Mutational analysis of a nanobody against a DUF5655 protein

A tryptophan on a β-strand, with arginine-bearing loops nearby, marks the site studied here on the DUF5655 domain-containing protein from Agathobaculum. All structures and binding effects described below are computed predictions, and none has been measured.

Target sequence: MPDFTNIDAMQFFDCRPRELALYQDFERKVCAACPDTHIRVQKTQITFANRHGFAFVSLPRRKVQQPTIVVSFGLSYRVDSPRIWVATEPYPNRWTHHMLVSDETQLDDELMGWIKEAAAFAAAK

Starting nanobody (VHH) sequence: EVQLVESGGGVVQPGGSLRLSCAASGFTVSDAALYWYRQAAGIERELIARITANGYTRYVDSVKGRFTISRDNSENTMYLQMNSLRAEDTGLYYCAADTYDPSIGRTLEYWGQGTLVTVSS

This is the structural model for those sequences.
């Protein structure tokens, strides 16, 4: 169902062509790194899941200086990196991390490493 | 409920210093991204400094080297140390925060009410 997912993503990013381009590059990389991924476009986020959701894309609520998406992922620990914008432990040993992405070079091997780890964590539940 | 309360504004001479405080309640400052904005008369509110959840700071060029954003996690409070103040630094200073609310599954933004800084020549 790639055509329906693409249409839903275009609607999610309506009038945000730069954010859509960032999202599409992220989607392509996640699907390449994590081949059993299912994508759901929801009202306020796009969810990447296997047995459970492991990564998410949303829009920042704060006015930003440049087109930006929020990339989120769940791990059993808190990542110690300057790239982590917001972090929350909603349950013991389950940390949700949020990154701001405004440039395609930020969708790098380090991020894909965390995404693959998040996918493995979600699959083992 | 989330609250952000600024204090420490006042009148100061050019070249002087002030320290602003932003007391936070309803969330943990070390989990949030925190910001200082300022608004001079007739201009849009501008971001001047940010500290991320992991403690990494960023400044706009006009304040770099003069202003320092910091936080004290035990007091749940953010600070802005302002040195070498200039007339153009006059304005209303706001603290702001971006947090994550797992009960609604998204990040939220919050604002304080502002504290006035006047640099009189």
């Amino acid at each position: 169902m790639p055509d329906f997912t693409n249409i839903d993503a275009m609607q999610f990013f309506d009038c945000r062509p730069r954010e859509l381009a960032l999202y599409q590059d992220f989607e392509r990389k996640v699907c390449a790194a994590c081949p059993d991924t299912h994508i759901r476009v929801q009202k306020t986020q796009i969810t990447f899941a296997n047995r459970h959701g492991f990564a998410f894309v949303s829009l920042p609520r704060r006015k930003v200086q440049q087109p930006t998406i929020v990339v989120s992922f769940g791990l059993s620990y808190r990542v110690d990196s300057p790239r982590i914008w917001v972090a929350t432990e909603p349950y013991p040993n389950r940390w949700t991390h949020h990154m701001l992405v405004s440039d395609e070079t930020q969708l790098d091997d380090e991020l894909m490493g965390w995404i693959k780890e998040a996918a493995a964590f979600a699959a083992a539940k | 409920e989330v609250q952000l309360v600024e204090s420490g504004g006042g009148v100061v001479q050019p070249g002087g210093s002030l320290r602003l405080s932003c007391a936070a309640s309803g969330f943990t400052v070390s989990d949030a991204a925190l910001y200082w904005y300022r608004q001079a008369a007739g201009i849009e509110r501008e971001l001047i400094a940010r500290i991320t959840a992991n403690g990494y700071t960023r400044y706009v060029d006009s304040v770099k080297g003069r202003f320092t954003i910091s936080r004290d996690n035990s007091e749940n409070t953010m600070y802005l140390q302002m040195n070498s103040l200039r007339a153009e630094d006059t304005g209303l200073y706001y603290c702001a925060a971006d947090t994550y609310d797992p009960s609604i599954g998204r990040t939220l933004e919050y604002w304080g009410q502002g504290t006035l800084v006047t640099v009189s020549s």

Numbering is sequential along each chain and follows no antibody scheme. In the starting model, binder A33, Y35, D98 and T107 surround the tryptophan, target W85. CDR2 meets the target loop that includes R78, and CDR3 reaches target R61 and R62. Every mutation is in the binder, and each mutant is compared with the template, the best design up to that point.

(1) N54→Y + E109→D is predicted to be severely damaging. In the template, binder N54 hydrogen-bonds to target R78 and the backbone of V79 and S81, while binder E109 bonds to the backbone of target R62. The mutant cannot be placed reliably, so the fate of these bonds is unknown. The starting design remains the template.

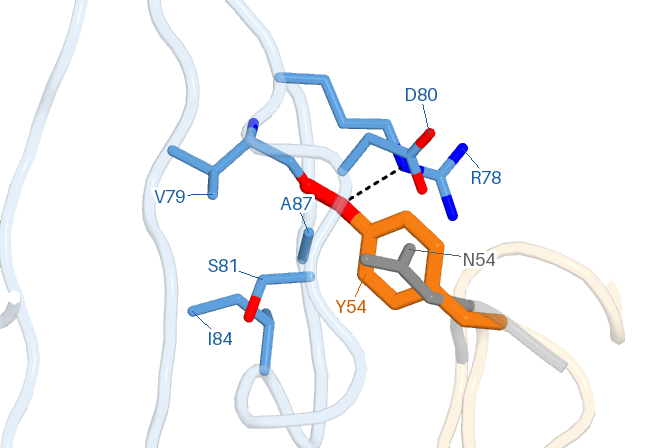
N54→Y is shown with the old side chain in gray, the new one in orange and target residues, including R78, V79 and S81, in blue. The close-ups each come from a single predicted structure, whose polar contacts are dashed; only those that persist from model to model count as bonds in the text.

(2) A53→S + T107→L + E109→D is predicted to improve binding and becomes the template. Binder S53 keeps the alanine's contacts and adds a hydrogen bond to the backbone of target A87. The more hydrophobic L107 reaches beyond target W85 to V86 and H98, and D109 trades contact with target R62 for a salt bridge to R61. Elsewhere, binder Y56 gains a hydrogen bond to target D80, while binder D31 loses its bonds to target R78 and A87, and N54 its bond to target S81. No single mutation can be credited.

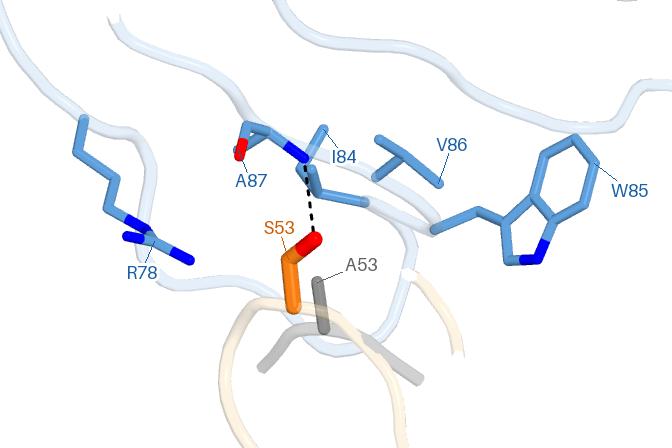
A53→S is shown beside target R78, W85, V86 and A87.

(3) G105→K is expected to help and is carried forward. Like the glycine, the lysine only grazes target Q45, although binder Y100 gains contact with target T96. The local contacts do not explain the benefit.

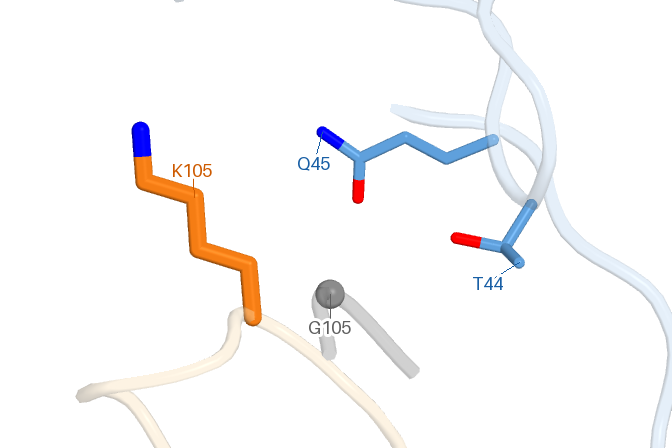
G105→K is shown with target T44 and Q45.

(4) P102→T + I104→T is computed to be unfavorable and is dropped. Binder P102 rests against target P90, which the threonine scarcely reaches, and neither residue at position 104 makes a lasting contact. Binder L107 also loses target V70, while binder Y100 gains target T88. Reduced nonpolar packing may account for the result.

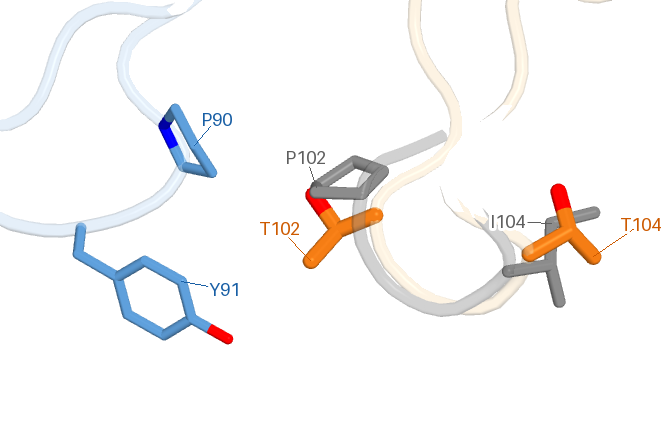
P102→T + I104→T is shown near target P90 and Y91.

(5) N54→V + A96→W + L108→E is expected to hurt greatly, and no dependable complex emerges. Valine cannot form the side-chain hydrogen bonds of binder N54. Tryptophan adds bulk where alanine just brushes target R62, and glutamate replaces a leucine lying against target R61. Any of these could be responsible.

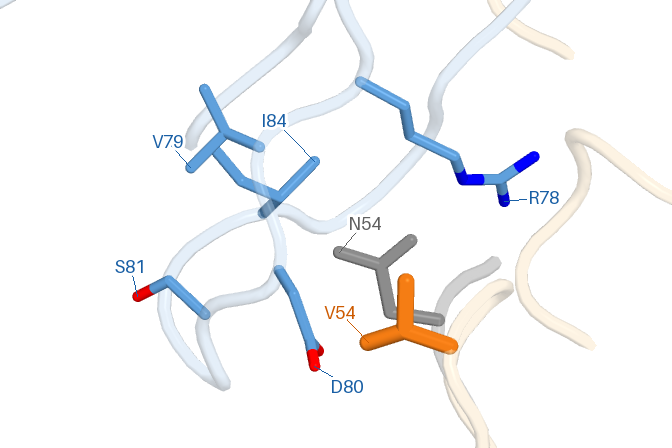
N54→V is overlaid on the template pose by target R78, V79 and D80.

(6) T52→H alone is predicted to impair binding sharply. Binder T52 sits against target W85, whereas the mutant has no well-defined position on the target. The likely inference is that a ring is too large for this space.

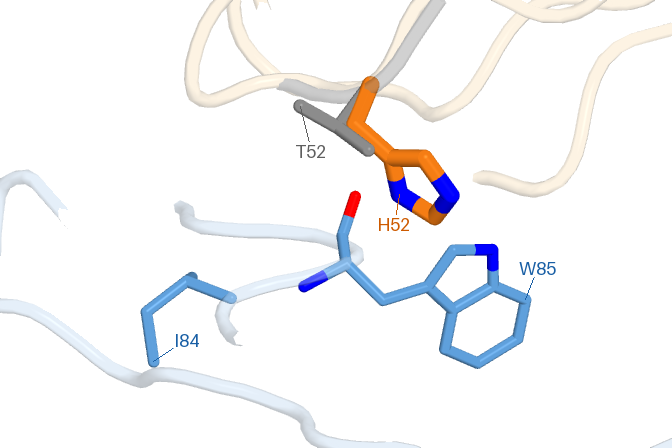
T52→H is overlaid on the template pose beside target I84 and W85.

(7) For L107→I + D109→S, the effect is predicted to be very harmful. Binder L107 contacts target V70, W85 and H98, and binder D109 pairs with target R61. Isoleucine branches closer to the backbone and serine removes the charge, but with the mutant's placement uncertain, either explanation is tentative.

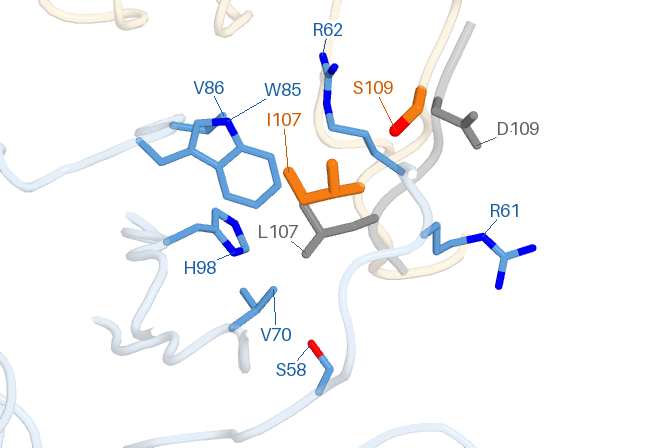
L107→I + D109→S is shown among target R61, R62, V70, W85 and H98.

(8) Y110→D is computed to be strongly unfavorable, leaving no trustworthy model of the complex. Binder Y110 has only marginal contact with target R62, so the interface offers little explanation. The aromatic ring may instead support the conformation of CDR3.

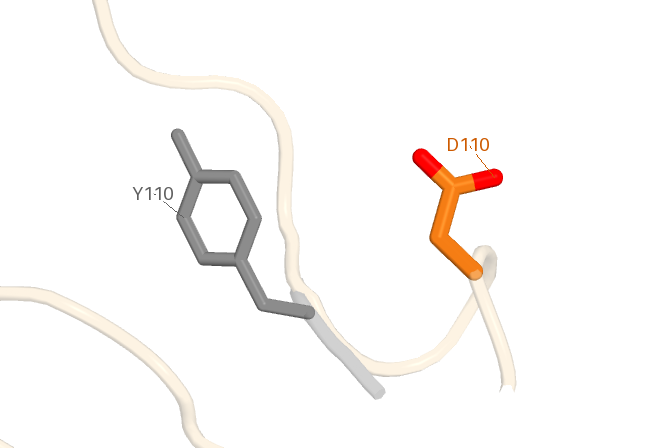
Y110→D is overlaid on the template pose, with no target residue near enough to draw.

(9) N54→Y + K105→R is predicted to be highly damaging, and its bound arrangement is unresolved. Arginine preserves the charge at a position that hardly meets target Q45. Suspicion therefore falls more on the loss of binder N54, which bonds to target R78 and V79.

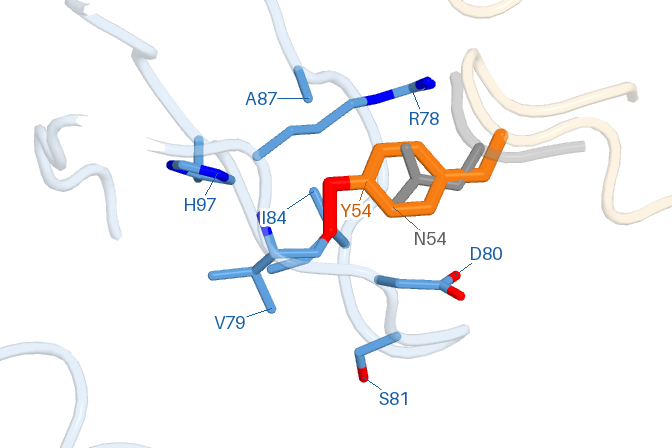
N54→Y is shown with target R78, V79, D80 and I84.

(10) S30→E + D98→Y + D109→Q is expected to hurt badly. In the template, binder S30 bonds through its backbone to target R78, and binder D98 and D109 form salt bridges with target R62 and R61, respectively. The mutant has no reliable pose, plausibly because both acids facing this arginine pair are gone.

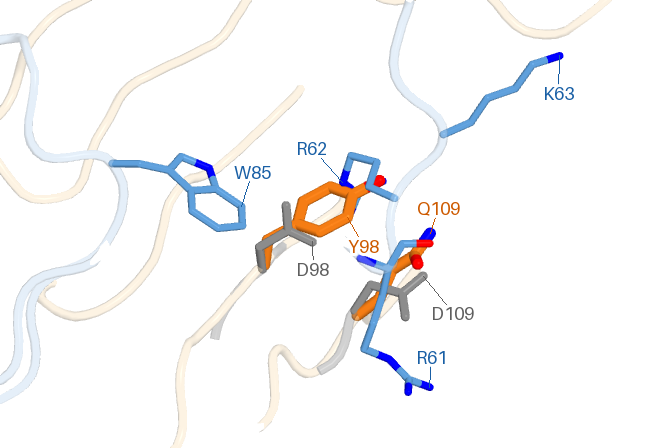
D98→Y + D109→Q is overlaid on the template pose near target R61, R62 and W85.

(11) Y35→K + L108→A is predicted to be advantageous and becomes the template. Binder Y35 touches target R62 and hydrogen-bonds to W85, whereas K35 simply lies against that tryptophan. The smaller A108 retains contact with target R61. Binder R50 now meets target W85, binder D98 hydrogen-bonds to it, and the backbone of binder I104 bonds to target T44. Hydrogen bonds from binder S30 to target R78, and from binder Y37 and A97 to target R62, disappear. The gain may reflect this broader rearrangement, which cannot be assigned to either mutation.

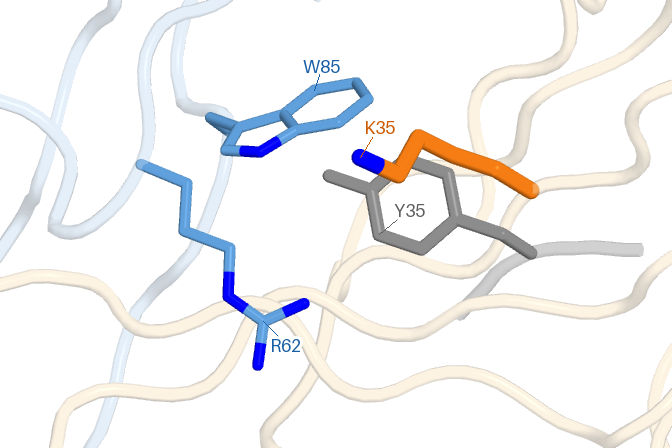
Y35→K is shown with target R62 and W85.

(12) S53→I + Y56→I + A108→D is computed to be very unfavorable, with no settled binding mode. It removes the S53 hydroxyl that bonds to target A87 and the Y56 ring that covers target D80, S81 and P82. These CDR2 losses may outweigh any attraction between the new aspartate and target R61.

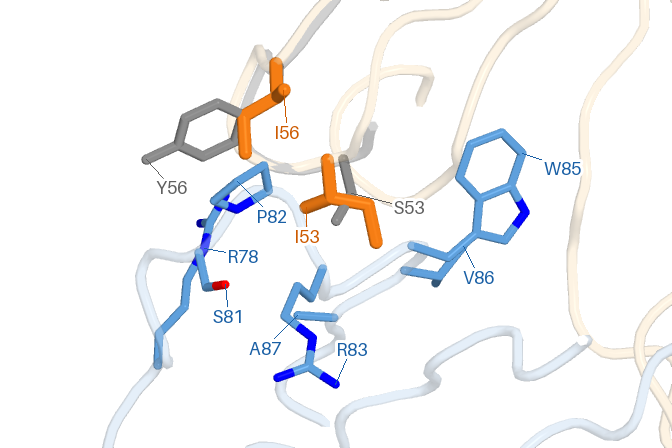
S53→I + Y56→I is overlaid on the template pose by target P82, W85 and A87.

(13) A108→E + D109→E is predicted to be tolerated without clear benefit, so the template stands. Binder E108 adds a salt bridge to target R61, and E109 preserves the one to target R62. However, binder I104 and L107 lose contacts with R61, and the like-charged binder R106 comes close to it. The gains and losses may cancel.

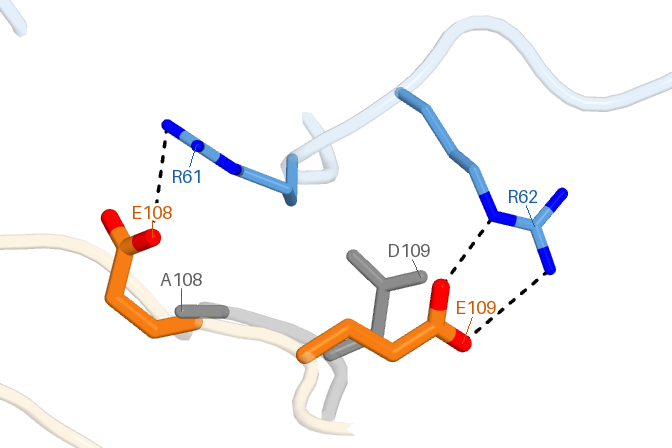
A108→E + D109→E is shown beside target R61 and R62.

(14) T52→W + I104→Y + K105→L is predicted to impair binding severely, and its contacts cannot be assigned. In the template, these binder positions meet target W85, T44 and R61, and Q45, in that order. Crowding at position 52 would agree with mutant 6, although the CDR3 mutations may contribute.

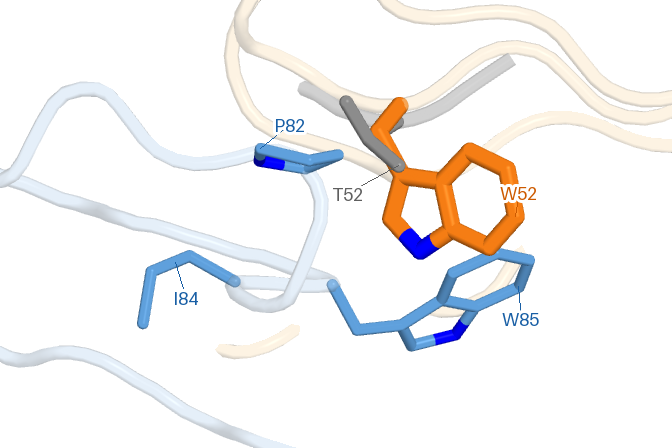
T52→W is overlaid on the template pose near target P82, I84 and W85.

(15) With T52→M + Y56→L, the effect is predicted to be very harmful, and no credible complex results. Methionine lengthens the side chain next to target W85, while leucine cannot reproduce the tyrosine's hydrogen bond to target D80. Either could disturb the fit of CDR2.

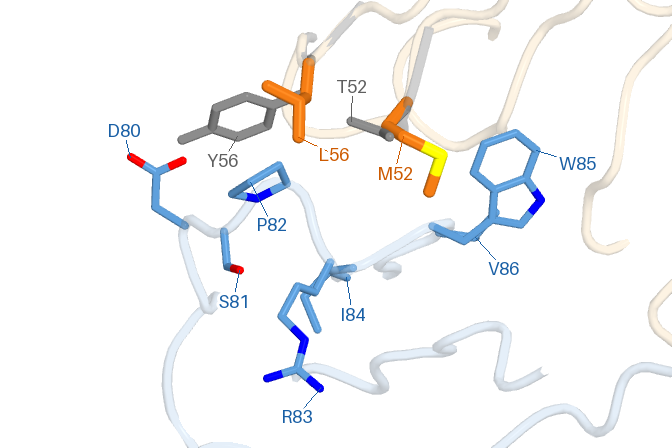
T52→M + Y56→L is overlaid on the template pose by target D80, P82 and W85.

(16) I104→T + K105→R + A108→L is expected to hurt and is not kept. The new residues still meet target T44, Q45 and R61, respectively. Binder T104, however, lacks the isoleucine's packing against target R61, and binder L107 loses its backbone bond to that arginine. A looser hold on R61 is a possible cause.

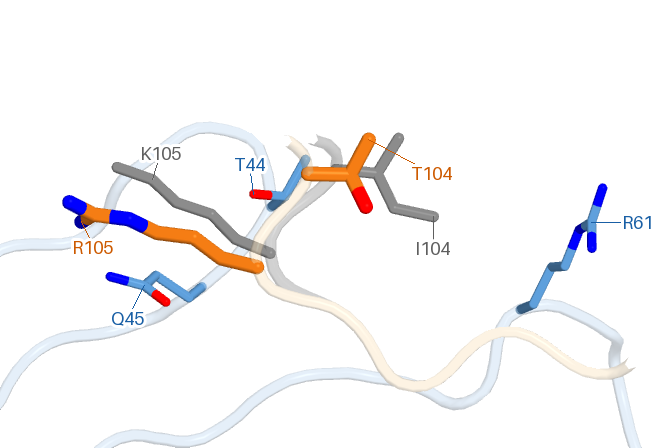
I104→T + K105→R is shown with target T44, Q45 and R61.

(17) Y100→Q + K105→Q + D109→T is computed to be strongly unfavorable. It replaces the ring against target H98, the lysine against target Q45 and the acid paired with target R62. The mutant's position is indeterminate, but the loss of charge at binder position 109 recalls mutants 7 and 10.

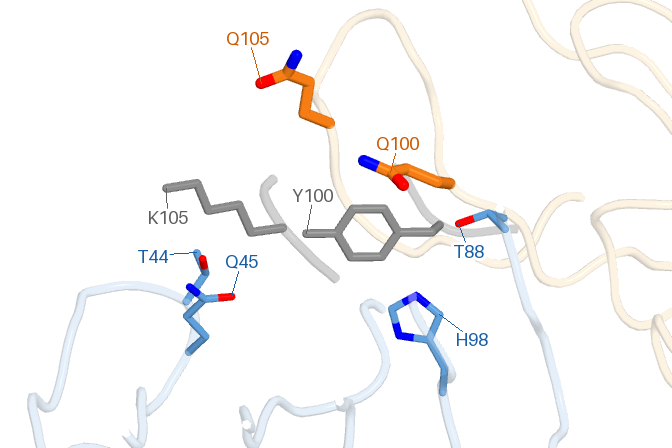
Y100→Q + K105→Q is overlaid on the template pose near target Q45, T88 and H98.

(18) D31→Y + N54→Y is predicted to be highly damaging. Binder Y31 keeps the contact with target T88 and adds W95. Binder Y54 spreads over target R78, V79, D80, I84 and A87 and retains the hydrogen bond to V79, but not the one to R78. Broader packing apparently fails to compensate for the polar groups removed.

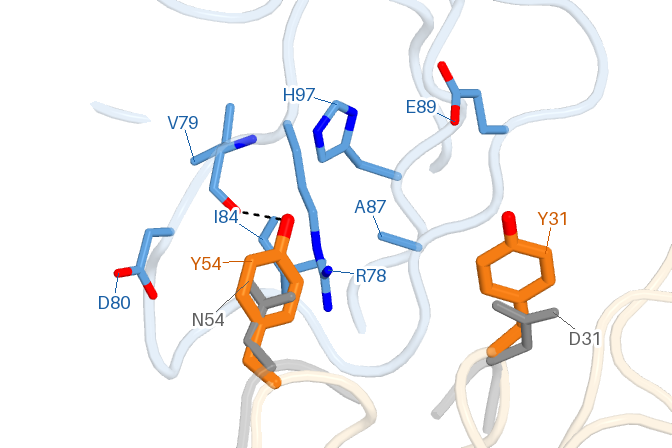
D31→Y + N54→Y is shown among target R78, V79, I84 and A87.

The best design overall is mutant 11, which is predicted to bind far better than the starting nanobody. It carries Y35→K + A53→S + G105→K + T107→L + L108→A + E109→D, and its interface is modelled with confidence.

Final sequence: EVQLVESGGGVVQPGGSLRLSCAASGFTVSDAALKWYRQAAGIERELIARITSNGYTRYVDSVKGRFTISRDNSENTMYLQMNSLRAEDTGLYYCAADTYDPSIKRLADYWGQGTLVTVSS

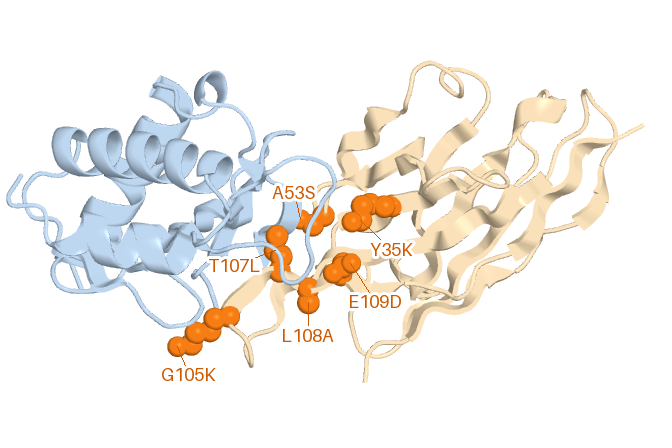
The final complex is shown with the target in pale blue, the binder in pale orange and side chains that differ from the start as orange spheres.

The predictions favor a binder that surrounds target W85, here with A33, K35, R50, T52 and D98, and places a leucine at position 107 against target V70, V86 and H98. In CDR2, they favor compact polar residues and one aromatic: threonine at 52, serine at 53 bonding to the target backbone, asparagine at 54 for target R78 and V79, and tyrosine at 56 over target D80 to P82. In CDR3, they favor lysine at 105 and an acid at 109, either aspartate or glutamate, facing target R61 and R62. Isoleucine at 104 and alanine at 108 also suit this region, and an extra acid at 108 brings no evident gain.

The predictions disfavor larger side chains at binder position 52, replacement of N54 or Y56, a neutral residue at 109, and aspartate in place of Y110. Among these, only T52→H and Y110→D are tested alone, so the remaining cautions are inferred from combined mutations.